Engineer: The target is a putative quinol monooxygenase from Sphingomonadaceae, and the site spans helices, a strand and a loop.

Its sequence: MPDLQHGSIATLIEFTVDVARLDEFLAYMAEVAPGTRSFAGNLGFWTYADPENPAHVVHHVAWDSLASQLRYMEWRESTGVFDMIRSFIIEGPQLTYWQLTDIY

The starting nanobody: QVQLQESGGGLVQAGGSLRLSCAVSGITVSESGMYWYRQAPGKQRELVAIISTDGRTNYADSAKGRFTISRDNTKNTVYLQMDNLKPEDTAVYYCNALKDFRFYWGQGTQVTVSS

Predicted complex (target, then binder):
Amino acid sequence: MPDLQHGSIATLIEFTVDVARLDEFLAYMAEVAPGTRSFAGNLGFWTYADPENPAHVVHHVAWDSLASQLRYMEWRESTGVFDMIRSFIIEGPQLTYWQLTDIY
Amino acid sequence: QVQLQESGGGLVQAGGSLRLSCAVSGITVSESGMYWYRQAPGKQRELVAIISTDGRTNYADSAKGRFTISRDNTKNTVYLQMDNLKPEDTAVYYCNALKDFRFYWGQGTQVTVSS
Repeated sequence: MPDLQHGSIATLIEFTVDVARLDEFLAYMAEVAPGTRSFAGNLGFWTYADPENPAHVVHHVAWDSLASQLRYMEWRESTGVFDMIRSFIIEGPQLTYWQLTDIY
Repeated sequence: QVQLQESGGGLVQAGGSLRLSCAVSGITVSESGMYWYRQAPGKQRELVAIISTDGRTNYADSAKGRFTISRDNTKNTVYLQMDNLKPEDTAVYYCNALKDFRFYWGQGTQVTVSS
């Protein structure tokens, strides 16, 4: 597990994909997610689905800094991955940033 | 057509204050991630401040306690209040928006802090 520290950043991204294309979306994510995990400053990447609607998802991405997260976002835009991800989305995305304050 | 236009830059003495504005058209600031970046000569562009769609703010360490990002949804405008300015704050300041996984950049406004 990556070492989460005080000051680590959690990015939460909530969206709904077209249910007819959900399997295609998941296959695409399996293809691109390793690039996220290997990007400098990444501390983790977890995906969640609404148990009552598997097309409604939250991605939780952990970064050592907000700057690393933003460099990652710029990279993905430049490579066209975000164009492909947008093509699956029917609602959202909603993106929020959280700073880790306490570990118990 | 999305446009971001920064204003409010200029020359200020160390210890002084400036308020930058970013007027946005083509997207709604309350539905976008909004950012201020800066770039000093010869340096990489660096993040200064974020205001998220839910209104929460985050700051780079160099800005904490001195800079405040805010927005006015009725004017579709984002602000950066910069207090206690230092010569190392000298840079071109850029407004940036993230909407639907797409970045939009302004042209930048120069801030120069003299000692």

Analyst: All structures and outcomes here are computed, not measured. Numbering is sequential along each chain and follows no antibody scheme. Replaced residues are always the binder's, and the residues they touch are the target's.

Engineer: I only have budget for mutants that improve binding. Does Phe101 to Trp with Phe103 to Gln, both in CDR3, qualify?

Analyst: Phe101 sits in a hydrophobic pocket that includes Ile13, Phe82, Ile85, Ile89 and Pro93, while Phe103 rests on Met73, Glu74 and Glu77. The pair doesn't qualify; predicted binding goes down. No reliable pose emerges, though tryptophan may crowd the pocket.

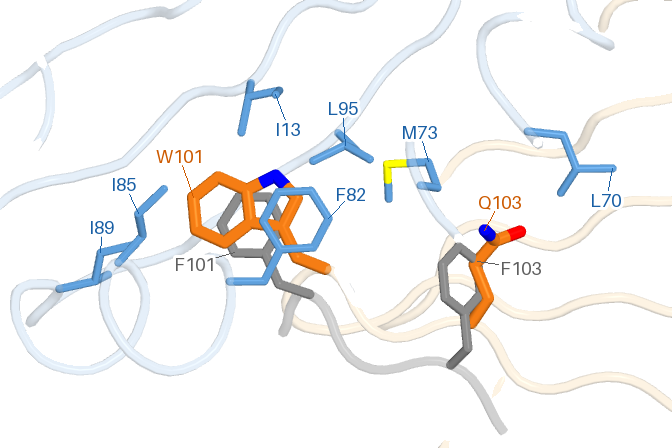
Phe101 to Trp and Phe103 to Gln near target Met73, Phe82 and Ile85, with old side chains gray, new ones orange and target residues blue. The close-ups each come from a single predicted structure, whose polar contacts are dashed; only those that persist from model to model count as bonds in the text.

Engineer: Rate Ile50 to Met with Phe103 to Asn.

Analyst: Ile50, in CDR2, touches Leu66 and Tyr97, and Phe103 adds a backbone hydrogen bond to its packing against Glu77. Harmful, the prediction suggests. The binder's placement is uncertain, so no contact explains it.

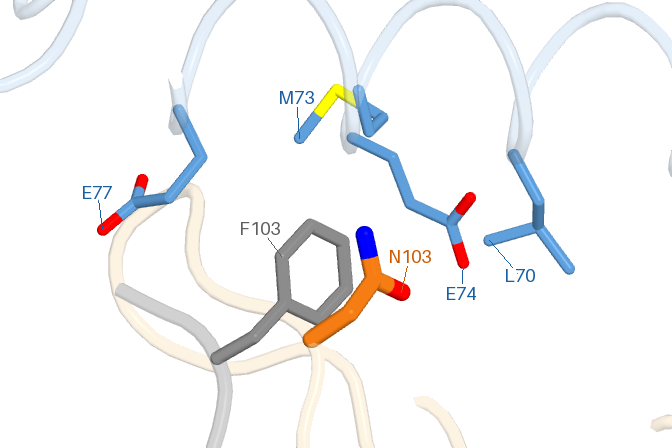
Phe103 to Asn beside target Met73, Glu74 and Glu77.

Engineer: Can Ile50 to Phe, again with Phe103 to Asn, be regarded as beneficial?

Analyst: The same contacts are at stake. No, it is predicted to be detrimental, with no dependable pose. The shared asparagine could be responsible, but so could either replacement of Ile50.

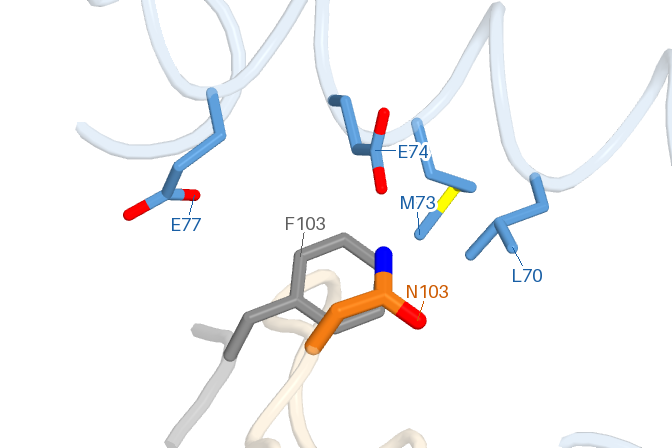
Phe103 to Asn with target Leu70, Met73, Glu74 and Glu77.

Engineer: Does Asp100 to Arg with Phe101 to Ile fit my budget?

Analyst: Both original residues hydrogen-bond to Arg86 through backbone, and Phe101 fills the pocket. It doesn't; modelled binding falls. The pose is unresolved, but target Arg86 may repel a new positive charge.

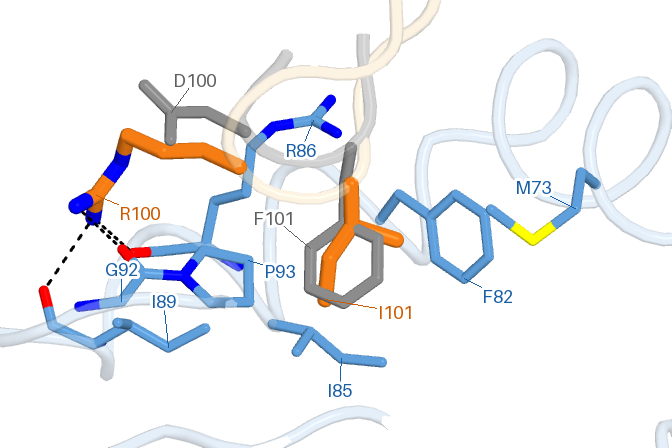
Asp100 to Arg and Phe101 to Ile near target Phe82, Arg86 and Pro93.

Engineer: How do you rate Asp100 to Gln with Arg102 to Ile?

Analyst: Asp100 and Arg102 both meet Arg86, and Arg102 forms a salt bridge with Asp83. Harmful, by the prediction. Losing that bridge may matter, though there is no trustworthy pose to show it.

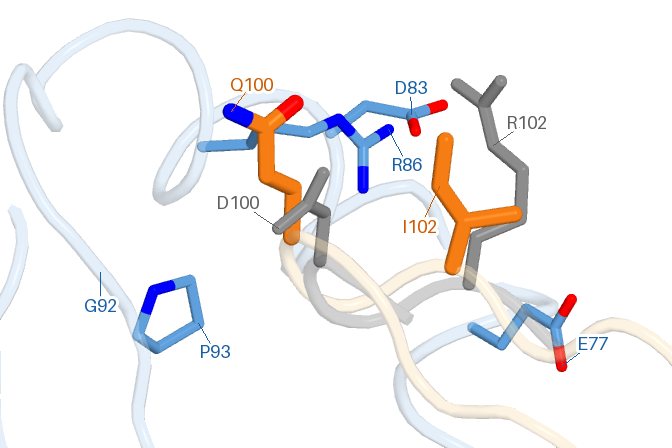
Asp100 to Gln and Arg102 to Ile near target Asp83 and Arg86.

Engineer: Is Gly33 to Ile in CDR1, with Asn58 to Ile in CDR2, beneficial for engaging the target?

Analyst: Gly33 has no consistent partner, and Asn58 only grazes Leu66 and Tyr97. Yes, it is predicted to be beneficial, and this becomes the working design. Both isoleucines lie against Tyr97, and Ile33 also reaches Leu95. Together they probably bury more of the strand's nonpolar surface.

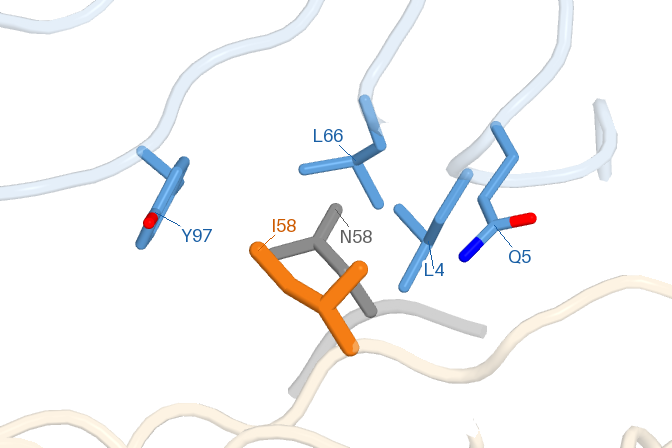
Asn58 to Ile beside target Leu66 and Tyr97.

Engineer: From there, does Ile58 to Val with Phe103 to Tyr qualify?

Analyst: Ile58 contacts Tyr97, and Phe103 contacts Met73 and Glu77. It doesn't; predicted binding drops sharply. The new residues keep those partners and Val58 adds Leu66, so the contacts don't explain the loss.

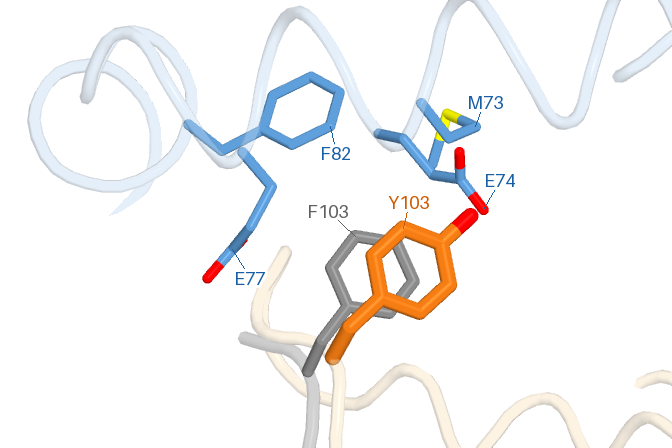
Phe103 to Tyr beside target Met73 and Glu77.

Engineer: Rate Arg102 to Trp with Phe103 to His.

Analyst: Arg102 now sits near the similarly charged Arg86 without its salt bridge, and Phe103 covers Met73 and Glu77. The prediction is very harmful. No pose is credible, leaving the cause open.

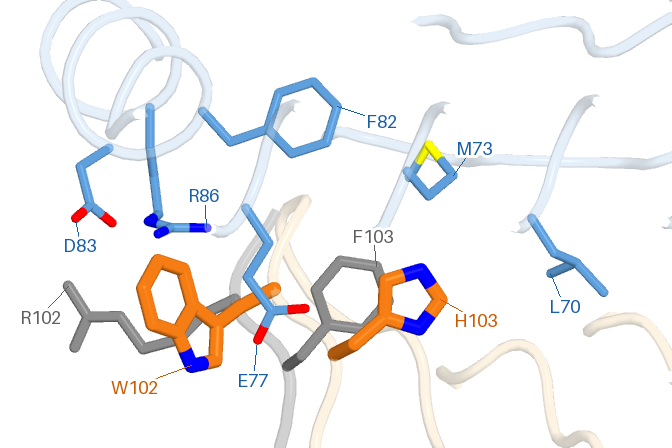
Arg102 to Trp and Phe103 to His near target Met73, Glu77 and Arg86.

Engineer: Can Asp100 to Asn with Phe101 to Leu be called beneficial?

Analyst: Asp100 has its backbone bond to Arg86, and Phe101 occupies the pocket. Yes, computed binding improves, and both join the working design. Asn100 keeps the bond. Leu101 touches Phe82, Ile85 and Pro93 and makes its own backbone bond to Arg86. The loop may seat more comfortably, though neither replacement can take sole credit.

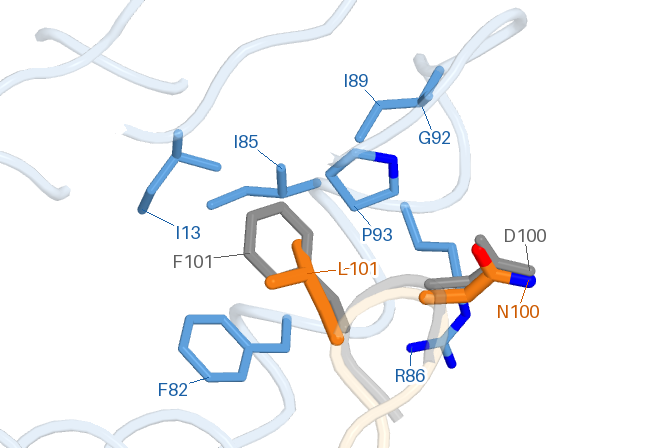
Asp100 to Asn and Phe101 to Leu near target Phe82, Ile85, Arg86 and Pro93.

Engineer: Is Ile50 to Phe with Thr53 to Lys, both in CDR2, worth my budget?

Analyst: Ile50 lies against Leu66 and Tyr97, and Thr53 hydrogen-bonds to Gln94. It isn't; predicted binding falls steeply. The placement is unreliable, perhaps because position 50 lacks room for a ring.

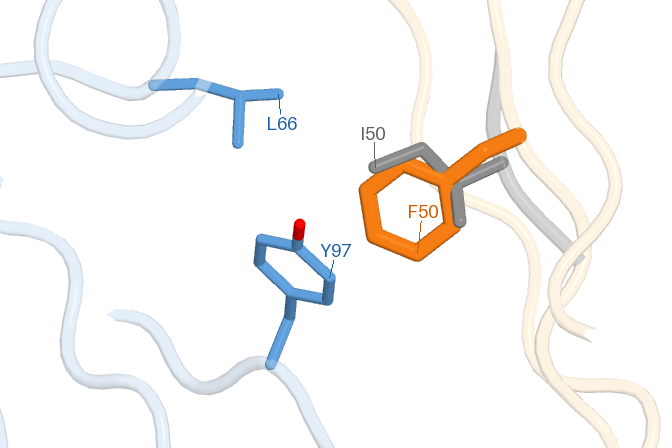
Ile50 to Phe beside target Leu66 and Tyr97.

Engineer: Rate Ile50 to Trp with Leu101 to Asp.

Analyst: Ile50 has those same partners, and Leu101 meets Phe82, Ile85 and Pro93. Severely harmful, as modelled, with no settled pose. Extra bulk at one site and a charge in a hydrophobic pocket are both plausible causes.

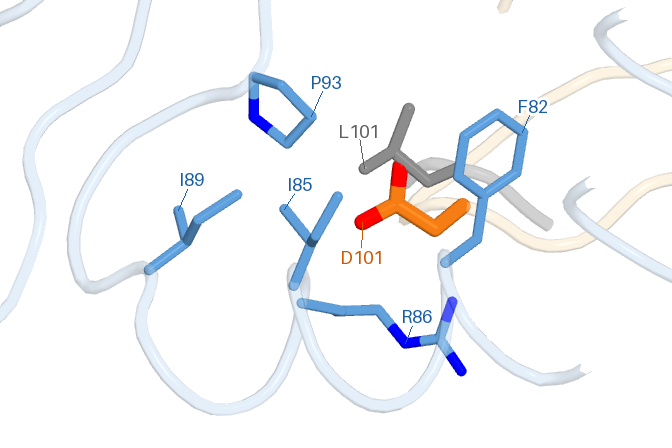
Leu101 to Asp, laid onto the earlier design's pose, near target Phe82, Ile85 and Pro93.

Engineer: Would Ile33 to Phe with Ser52 to Phe be beneficial?

Analyst: Ile33 covers Leu95 and Tyr97, while Ser52, in CDR2, just brushes Tyr97. No, it is predicted to be strongly detrimental. No clear pose results; two rings may overfill the space along the strand.

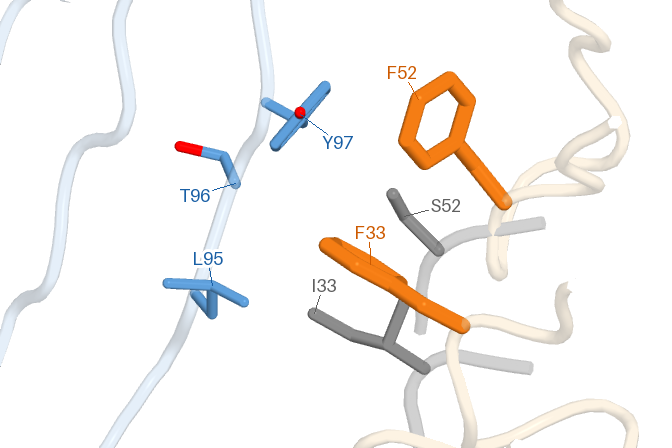
Ile33 to Phe and Ser52 to Phe beside target Leu95, Thr96 and Tyr97.

Engineer: Does Tyr35 to Val with Thr53 to Tyr qualify?

Analyst: Tyr35, in CDR1, touches Leu70 and Tyr97 and hydrogen-bonds to the latter, while Thr53 bonds to Gln94. It doesn't; expected binding is far weaker. Tyr53 keeps its bond and reaches Thr96, but Val35 loses touch with the target, and packing shifts around target Leu70. Removing Tyr35 is the likelier cause.

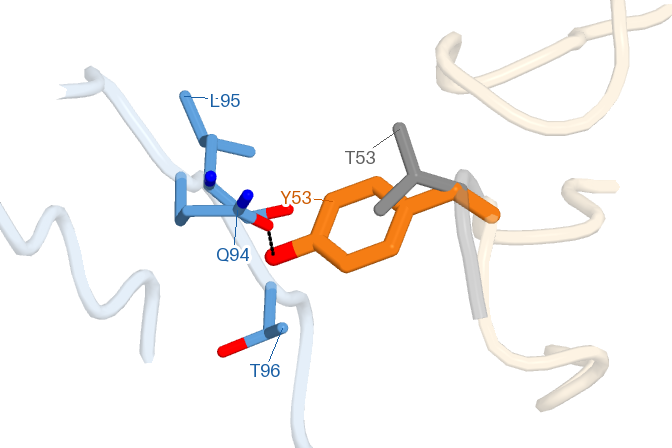
Thr53 to Tyr beside target Gln94 and Thr96.

Engineer: Rate Ser52 to Gln with Phe103 to Ser.

Analyst: Ser52 hardly reaches Tyr97, and Phe103 rests on Met73 and Glu77, with a backbone bond to Glu77. Beneficial, the prediction suggests, so both enter the working design. Gln52 lies against Tyr97 and hydrogen-bonds to its backbone. Ser103 only skims Glu77, and binder Tyr35 leaves Leu70. Glutamine's longer reach may outweigh the lost packing, though its effect isn't isolated.

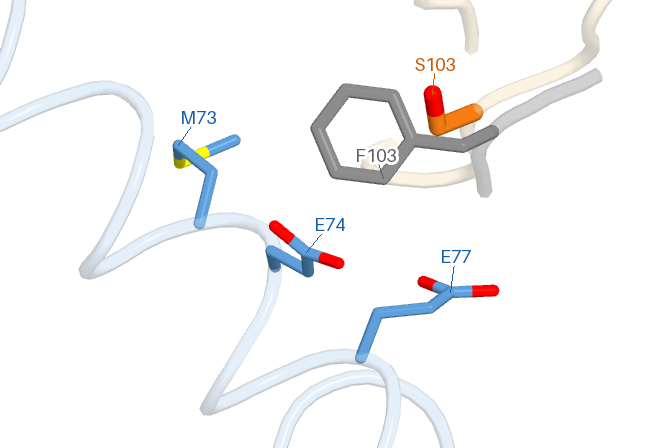
Phe103 to Ser beside target Met73, Glu74 and Glu77.

Engineer: Can Tyr35 to Arg with Asn100 to Trp be regarded as beneficial?

Analyst: Tyr35 holds Tyr97, while Asn100 bonds to Arg86 and touches Pro93. No, it is highly detrimental in the prediction. Arg35 scarcely meets Leu70 and Tyr97, Trp100 keeps only the backbone bond, and binder Thr53 loses its bond to Gln94. Again, the missing Tyr35 ring and hydroxyl may be to blame.

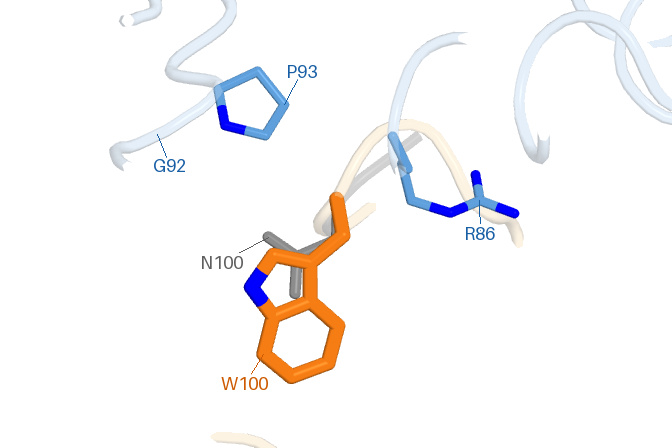
Asn100 to Trp near target Arg86, Gly92 and Pro93.

Engineer: Does Arg56 to Ala with Leu101 to Glu make the budget?

Analyst: Arg56, in CDR2, lies on Trp98 and bonds to the Tyr97 backbone, and Leu101 touches Phe82 and Pro93. It doesn't; computed binding drops heavily, with no convincing pose. Alanine probably gives up the strand contacts, and glutamate would be costly to bury.

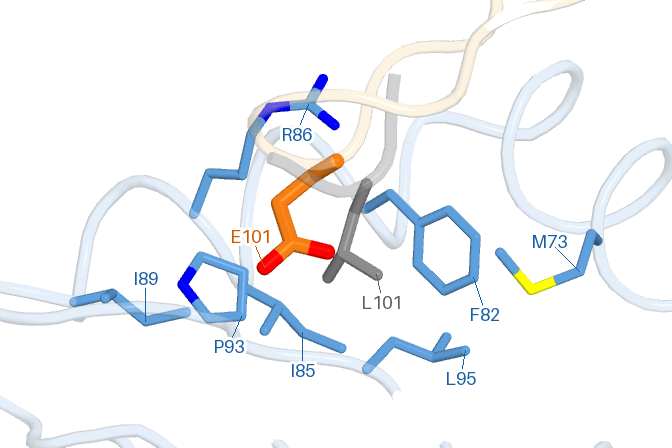
Leu101 to Glu, laid onto the earlier design's pose, near target Phe82, Ile85 and Pro93.

Engineer: Rate Leu98 to Ala with Leu101 to Gly.

Analyst: Leu98, in CDR3, contacts Met73, and Leu101 sits in the pocket. Very harmful, as predicted. Ala98 has no lasting contact, Gly101 retains only the backbone bond to Arg86, and binder Thr53 releases Gln94. Lost hydrophobic packing is the likely reason.

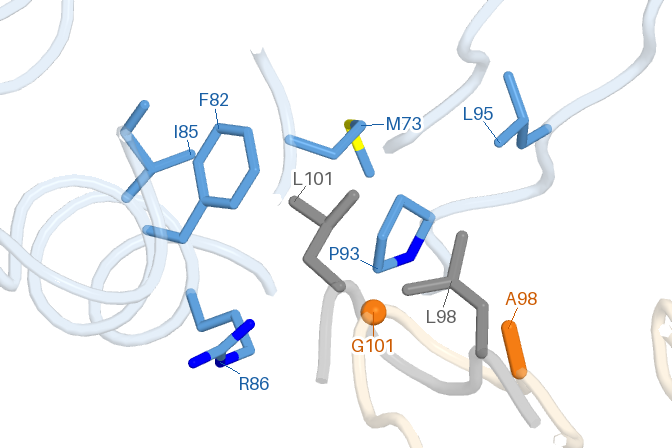
Leu98 to Ala and Leu101 to Gly near target Met73, Phe82 and Pro93.

Engineer: Is Leu101 to Phe with Arg102 to Lys beneficial?

Analyst: Leu101 meets Phe82 and Pro93, and Arg102 leans on Arg86 despite their like charges. No, it is predicted to be inconsequential, so the working design stands. Phe101 adds Ile13, Ile85 and Ile89, and Lys102 stays against Arg86. Leucine may already fill enough of the pocket.

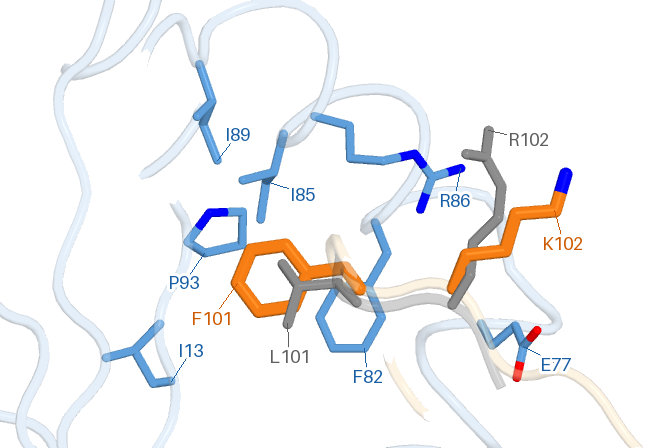
Leu101 to Phe and Arg102 to Lys near target Ile13, Phe82 and Arg86.

Engineer: Does Thr28 to Ala with Leu101 to Phe qualify?

Analyst: Thr28, in CDR1, has no regular partner, and Leu101 has the same pocket contacts. It doesn't; predicted binding is about flat. Ala28 remains unengaged, while Phe101 again touches more of the pocket and binder Asn100 gains packing against Arg86. Leucine and phenylalanine seem about equally suitable here.

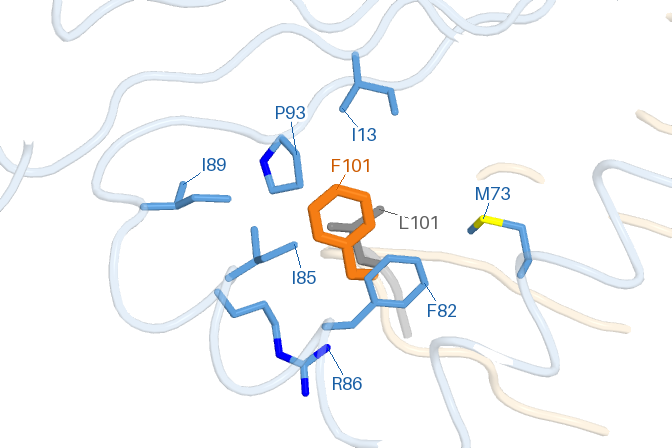
Leu101 to Phe among target Ile13, Phe82, Ile85 and Ile89.

Engineer: Which design is best overall?

Analyst: The one carrying Gly33 to Ile, Ser52 to Gln, Asn58 to Ile, Asp100 to Asn, Phe101 to Leu and Phe103 to Ser. Its interface is confidently modelled, and its predicted binding is far better than the starting nanobody's.

Its sequence: QVQLQESGGGLVQAGGSLRLSCAVSGITVSESIMYWYRQAPGKQRELVAIIQTDGRTIYADSAKGRFTISRDNTKNTVYLQMDNLKPEDTAVYYCNALKNLRSYWGQGTQVTVSS

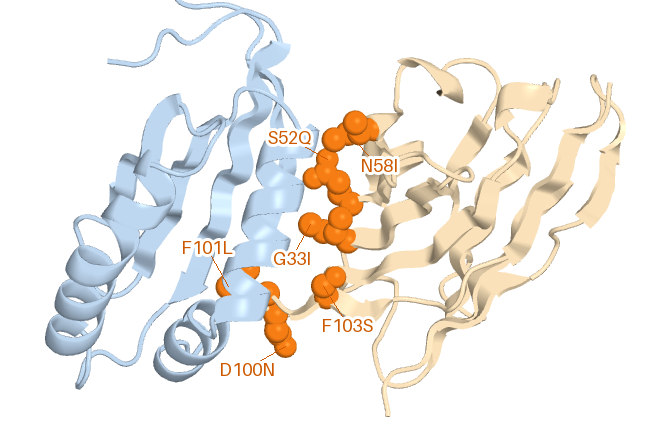
The whole final complex, with the target pale blue, the binder pale orange and side chains that differ from the start as orange spheres.

Engineer: What does this target want from a binder?

Analyst: The predictions favor surrounding target Tyr97 with isoleucines at binder positions 33 and 58, tyrosine at 35, and long polar side chains at 52 and 56 that reach its backbone. Nearby, binder Thr53 bonds to Gln94. Against the target's helices, they favor aliphatic residues at binder positions 47, 50 and 98, and leucine or phenylalanine at 101. Backbone bonds from positions 100 and 101 hold target Arg86, and framework Arg45 forms a salt bridge with target Glu74.

They disfavor mutants with acids or glycine at binder position 101, rings at 50 or at both 33 and 52, or loss of Tyr35. Position 103 follows no simple rule, since only serine appears in an improved mutant. All replacements come in pairs, so each single-position preference remains an inference.